Side-chain changes in a nanobody directed at a Bosea DUF6455 family protein

Target, a DUF6455 family protein from Bosea (possibly a single domain): MFKRVQRQAGLFREMIERGCVDPGAAAKEDRGSAFAVAARLCLQCPHASACRNWLDSGVPGPAPGFCQNAAYLDHVSSISKAMIP

Starting nanobody (VHH): DVQLVESGGGLVQPGGSLRLSCAYSGSSFTVLAVDWYRQAPGKERELVAGILIGEGNYADSTNYADSVKGRFTISRDSAKNTVYLQMNSLKPEDTAVYYCNALAIVGGYLDNYWGQGTQVTVSS

The site was largely helical. Binder CDR1 and CDR2 met target R40, L43 and Q44, the framework met F2 and neighbouring M1, and CDR3 reached Q6, A9, F12, R13, P23, F35, A36 and L43. All structures and binding outcomes were computed, and none came from measurement. Numbering is sequential along each chain, with no antibody scheme applied. Changed residues belong to the binder and their contact partners to the target.

(1) Given E55Y in CDR2, the variant was expected to surpass the starting design in binding the target. The glutamate had formed a salt bridge with target R40, whereas the tyrosine simply lay against that arginine. An exposed ion pair often gains little once desolvation is paid for, so a neutral residue may have suited this spot better. The variant became the running best.

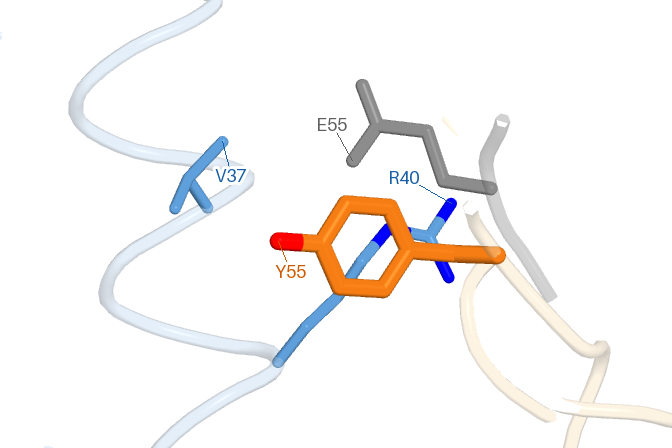
E55Y beside target V37 and R40, with the old side chain gray, the new one orange and target residues blue. Dashes in these pictures mark polar contacts in a single prediction; the text counts only contacts that most of the models share.

(2) Swapped into the running best, G108F in CDR3 impaired predicted binding. The glycine had only grazed target P23, A26, A27 and F35, while the phenylalanine pressed against these and G32. The added contact did not pay, perhaps because the loop needed glycine's small size or backbone freedom. G108 was retained.

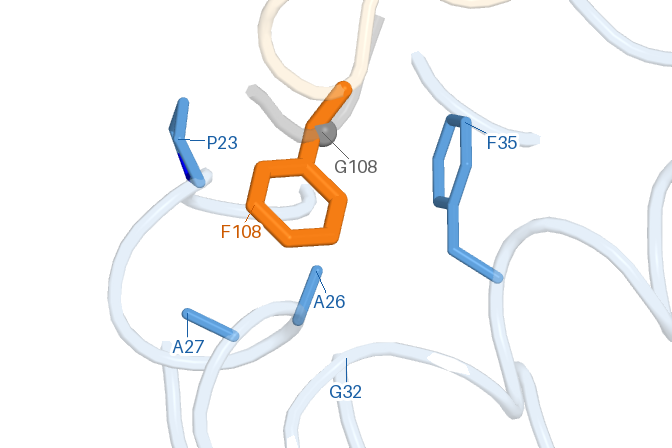
G108F with target P23, A26, A27, G32 and F35.

(3) S28F and T30Y in CDR1, together with I105V in CDR3, presumably made the binder superior to the running best. F28 reached target R31, where serine had made no steady contact. T30 had merely brushed R40, but Y30 hydrogen-bonded to the R31 backbone and covered G32, S33 and A36, small residues that leave room for a ring. V105 kept the isoleucine's contacts with F35 and A36. Binder L32 also gained target A39, and binder Y55 gained V37. No change could be credited alone, and all three were carried forward.

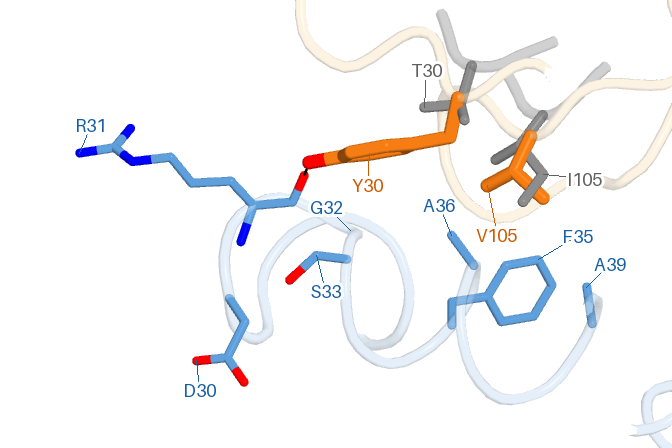
I105V and T30Y with target R31, G32, S33, F35 and A36.

(4) Relative to the running best, N112G in CDR3 gave a better predicted binder. The asparagine's hydrogen bond to target Q6 disappeared, and glycine made no lasting contact. Elsewhere, binder Y37 hydrogen-bonded to the target M1 backbone, binder L47 met M1, and the binder I53 backbone bonded to Q44. Binder N63 and L103 lost M1 and A9, respectively. A more flexible CDR3 base may have let the nanobody settle differently. This variant became the running best.

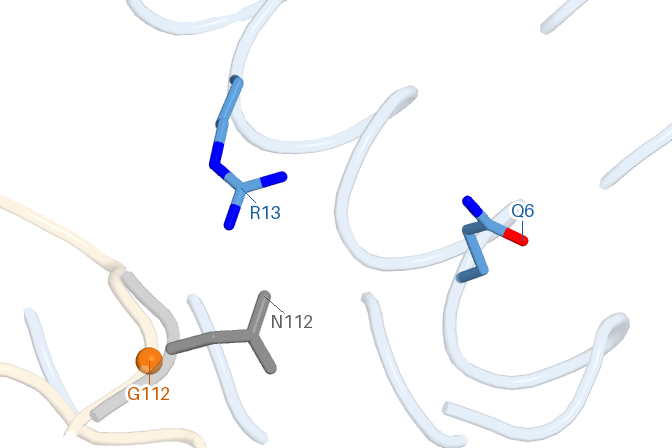
N112G with target Q6 and R13.

(5) Given F28I, Y30T and Y55E, the variant was expected to fall short of the running best. I28 scarcely reached target R31, T30 kept only A36, and E55 kept R40 without the tyrosine's contacts to V37 and L41. The binder I53 backbone bond moved from Q44 back to R40. Thinner coverage of the helix was a plausible cause, though the changes could not be separated. None was kept.

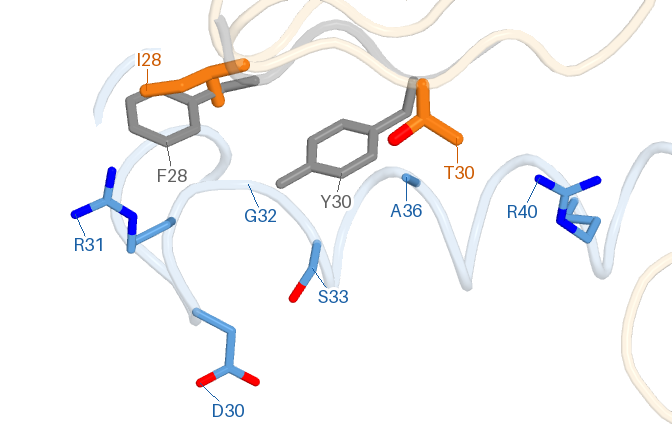
Y30T and F28I with target R31, G32, S33, A36 and R40.

(6) Introduced together, Y30T, Y55D and G108F greatly impaired predicted binding. T30 retained only target A36 and D55 only R40, while F108 lay among I16, V21, P23, A26 and F35. Binder D35 gained M1, but binder Y109 lost P23 and the I53 bond to Q44 went. Removing both tyrosines probably compounded the cost already seen for F108. The set was discarded.

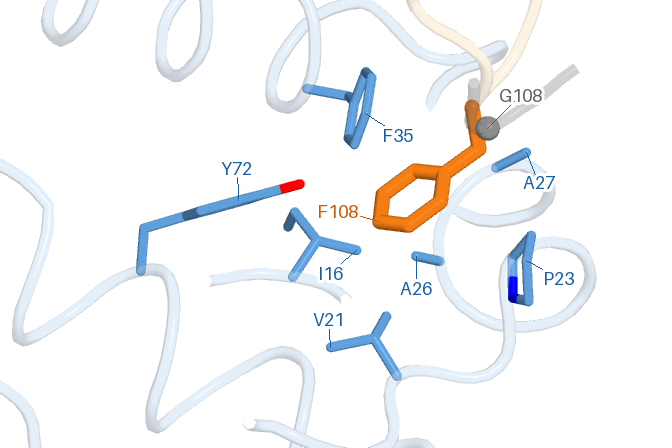
G108F with target I16, V21, P23, A26 and F35.

(7) V105P in CDR3 presumably made the binder inferior to the running best. Proline still touched target F35 and A36, but binder F28 lost R31, and binder Y30 lost both G32 and its bond to the R31 backbone. Proline's constrained backbone may have reshaped CDR3 enough to displace CDR1. V105 stayed.

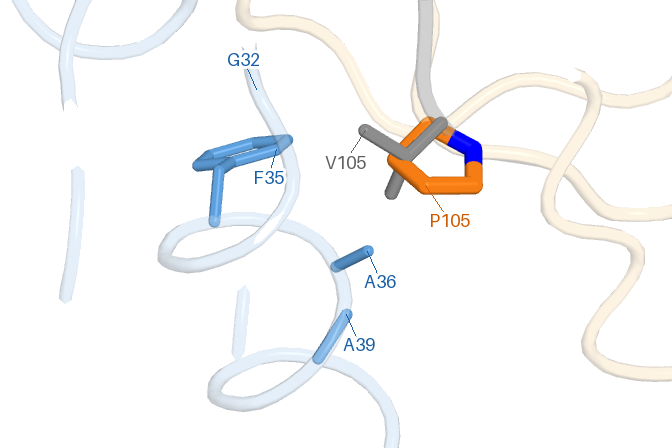
V105P with target G32, F35, A36 and A39.

(8) Relative to the running best, Y58L in CDR2 gave a roughly equivalent predicted binder. Leucine rested against target Q44 as tyrosine had, suggesting that this contact needed no aromatic ring. The binder I53 bond to Q44 was lost without evident cost. Y58 was retained.

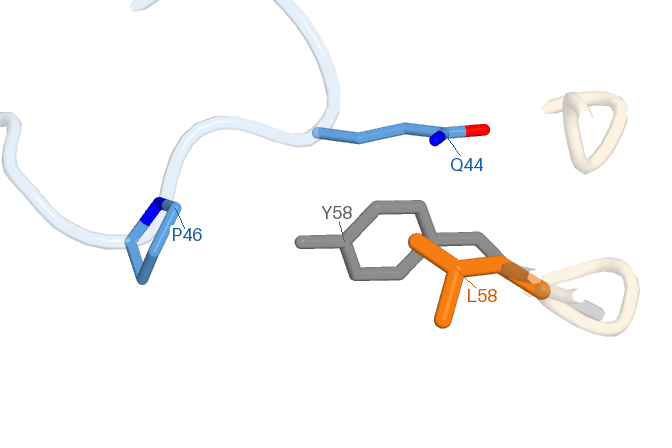
Y58L with target Q44 and P46.

(9) Given F28I alone, the variant was expected to fall far short of the running best. Isoleucine made only glancing contact with target R31, against which the ring had lain, and the binder I53 bond to Q44 disappeared. These modest losses did not readily explain so large a drop, although branching close to the backbone might have strained CDR1. F28 stayed.

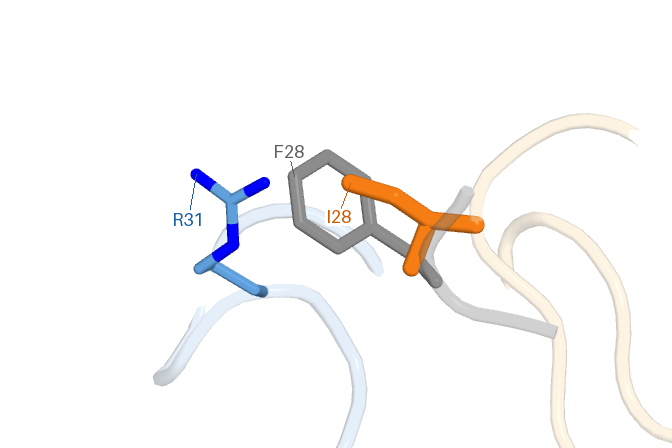
F28I beside target R31.

(10) Swapped into the running best, G108Y sharply impaired predicted binding. Tyrosine leaned on target P23, G24 and A27 where glycine had only skimmed the surface, while binder L47 lost M1 and binder I53 lost its Q44 bond. As with phenylalanine, a ring here seemed to disturb the fit more than it filled space. The change was dropped.

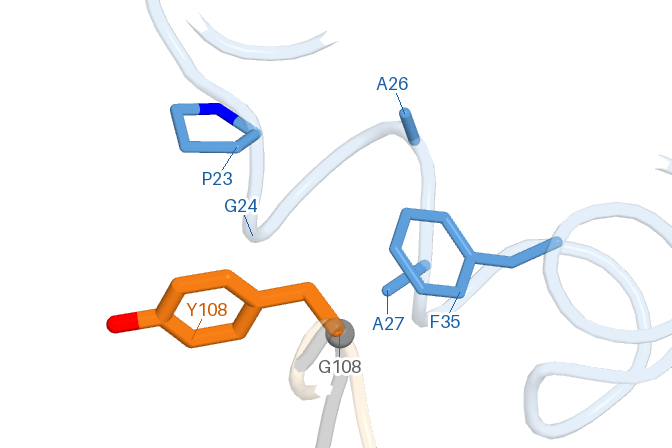
G108Y with target P23, G24, A26, A27 and F35.

(11) F28G presumably left the binder on par with the running best. Glycine, like isoleucine, hardly touched target R31, so the ring's contact appeared dispensable. The penalty in variant 9 therefore more likely arose from isoleucine itself than from the missing phenylalanine. The running best kept F28.

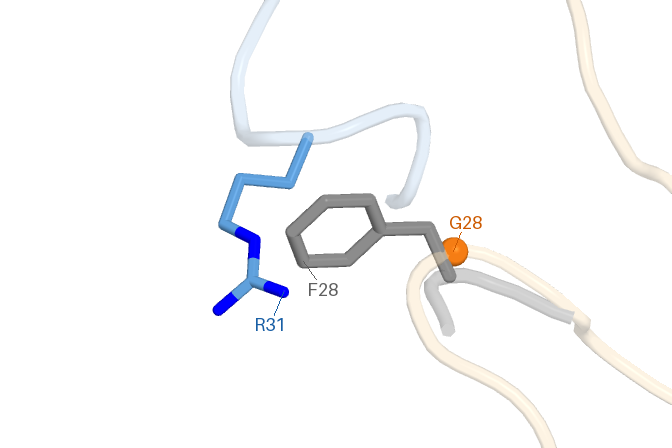
F28G beside target R31.

(12) Relative to the running best, Y58N in CDR2 with G107F and L110G in CDR3 gave a much poorer predicted binder. The variant could not be placed reliably on the target, so its contacts were unknown. Previously, Y58 had met target Q44, G107 had skirted P23 and A27, and L110 had lain against A9 and F12 with a backbone hydrogen bond to R13. Losing that hydrophobic anchor or crowding the loop could have been responsible, but no change was isolated. None was adopted.

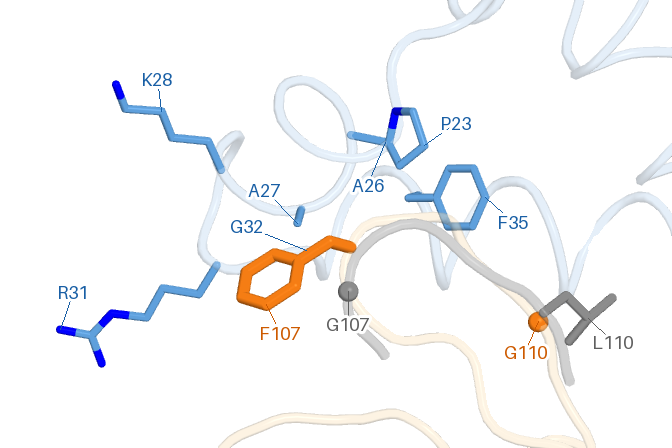
L110G and G107F, laid onto the earlier design's pose, with target P23, A26, A27 and F35.

(13) Given V31N in CDR1, the variant was expected to fall well short of the running best. Both residues made only marginal contact with target R40, so direct contacts did not explain the result. Binder L47 lost M1 and binder I53 lost its Q44 bond, possibly because valine had supported the shape of CDR1. V31 was retained.

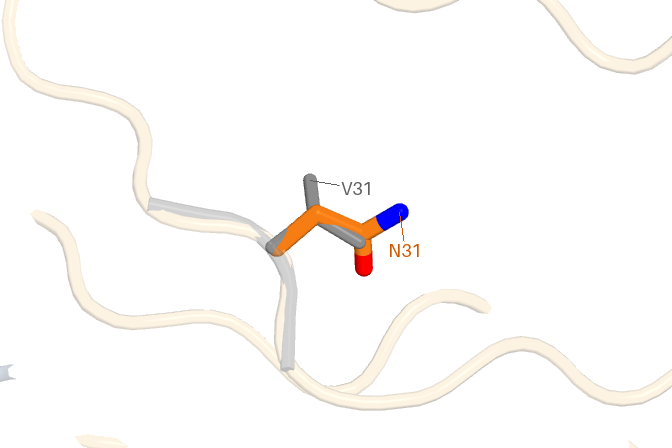
V31N, with no target residue close enough to be drawn.

(14) Swapped into the running best, G50R in CDR2 severely impaired predicted binding. Glycine had sat just within reach of target F2, and with arginine no dependable binding arrangement emerged. A long, charged side chain probably could not fit beside that hydrophobic ring. G50 stayed.

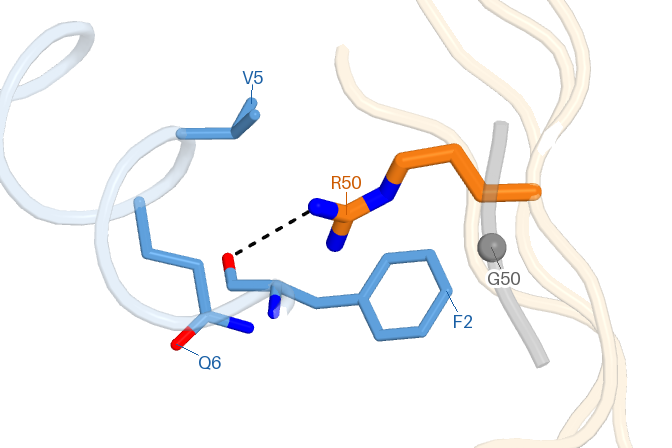
G50R with target F2, V5 and Q6.

(15) Y55S presumably left the binder on par with the running best. Serine gave up the tyrosine's packing against target V37, R40 and L41, only brushing R40 and Q44, while the binder I53 backbone gained a bond to R40. The benefit in variant 1 may thus have owed more to removing glutamate than to adding a ring. Y55 was kept.

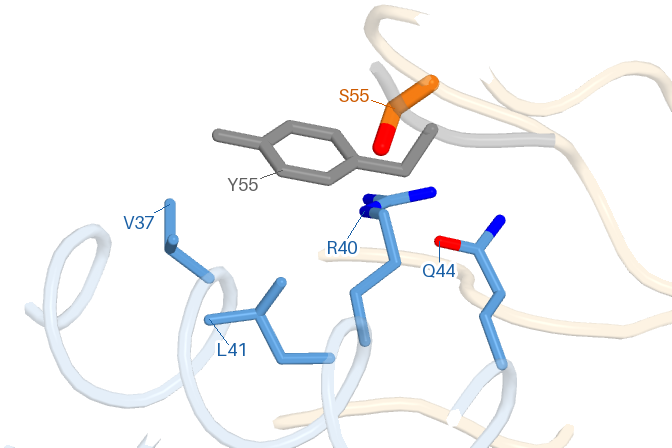
Y55S with target V37, R40, L41 and Q44.

(16) Relative to the running best, D111G in CDR3 gave an essentially equivalent predicted binder. Both residues stayed at the fringe of target R13. Despite its opposite charge, the aspartate had formed no salt bridge there, so little was apparently lost. D111 remained.

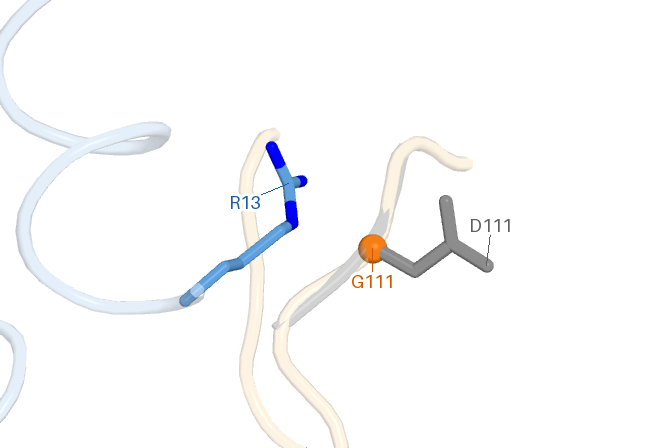
D111G beside target R13.

(17) Given Y109I in CDR3, the variant was expected to roughly equal the running best. Isoleucine took over the contact with target P23, suggesting that a nonpolar surface sufficed against the proline. The change was not carried forward.

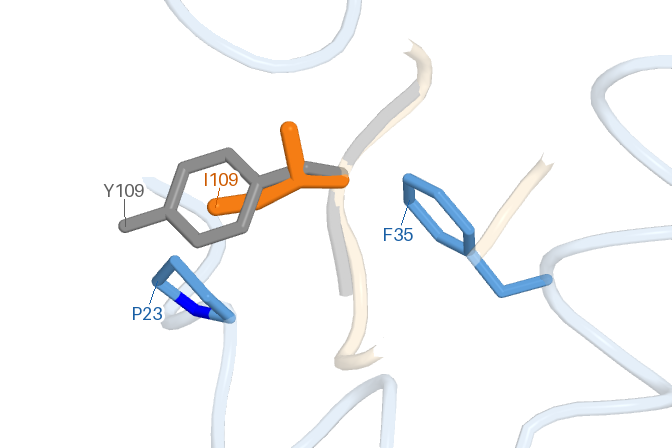
Y109I with target P23 and F35.

The overall best was variant 4, which carried S28F, T30Y, E55Y, I105V and N112G. Its interface was modelled with confidence, and it was predicted to bind far better than the starting design.

Final sequence: DVQLVESGGGLVQPGGSLRLSCAYSGSFFYVLAVDWYRQAPGKERELVAGILIGYGNYADSTNYADSVKGRFTISRDSAKNTVYLQMNSLKPEDTAVYYCNALAVVGGYLDGYWGQGTQVTVSS

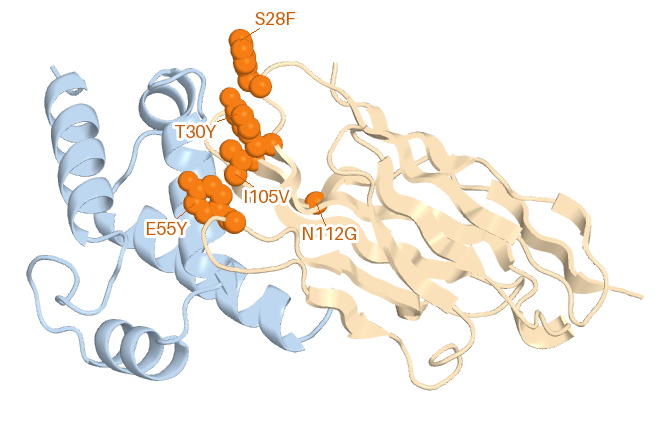
The final complex, with the target pale blue, the binder pale orange and side chains that differ from the start as orange spheres.

For this target, the predictions favored broad, mostly uncharged coverage of the helices. Binder Y30 spanned target R31 to A36, V105 met F35 and A36, L32 lay against A39, R40 and L43, and L110 sat on A9 and F12. Binder L52 and L103 also met L43, while framework Y37, L47 and N63 held the target's N-terminus. These contacts suggested a tyrosine at 30 and aliphatic residues at 32, 105 and 110, although their individual contributions were not isolated.

The predictions also favored a neutral residue at binder position 55, valine at 31, and glycine at 50, 108 and 112. Position 28 tolerated phenylalanine or glycine, 58 and 109 accepted aliphatic replacements, and 111 did not need its charge. They argued against isoleucine at 28, asparagine at 31, arginine at 50, proline at 105, aromatic rings at 108 and, less firmly, an acid at 55, despite the nearby target R40.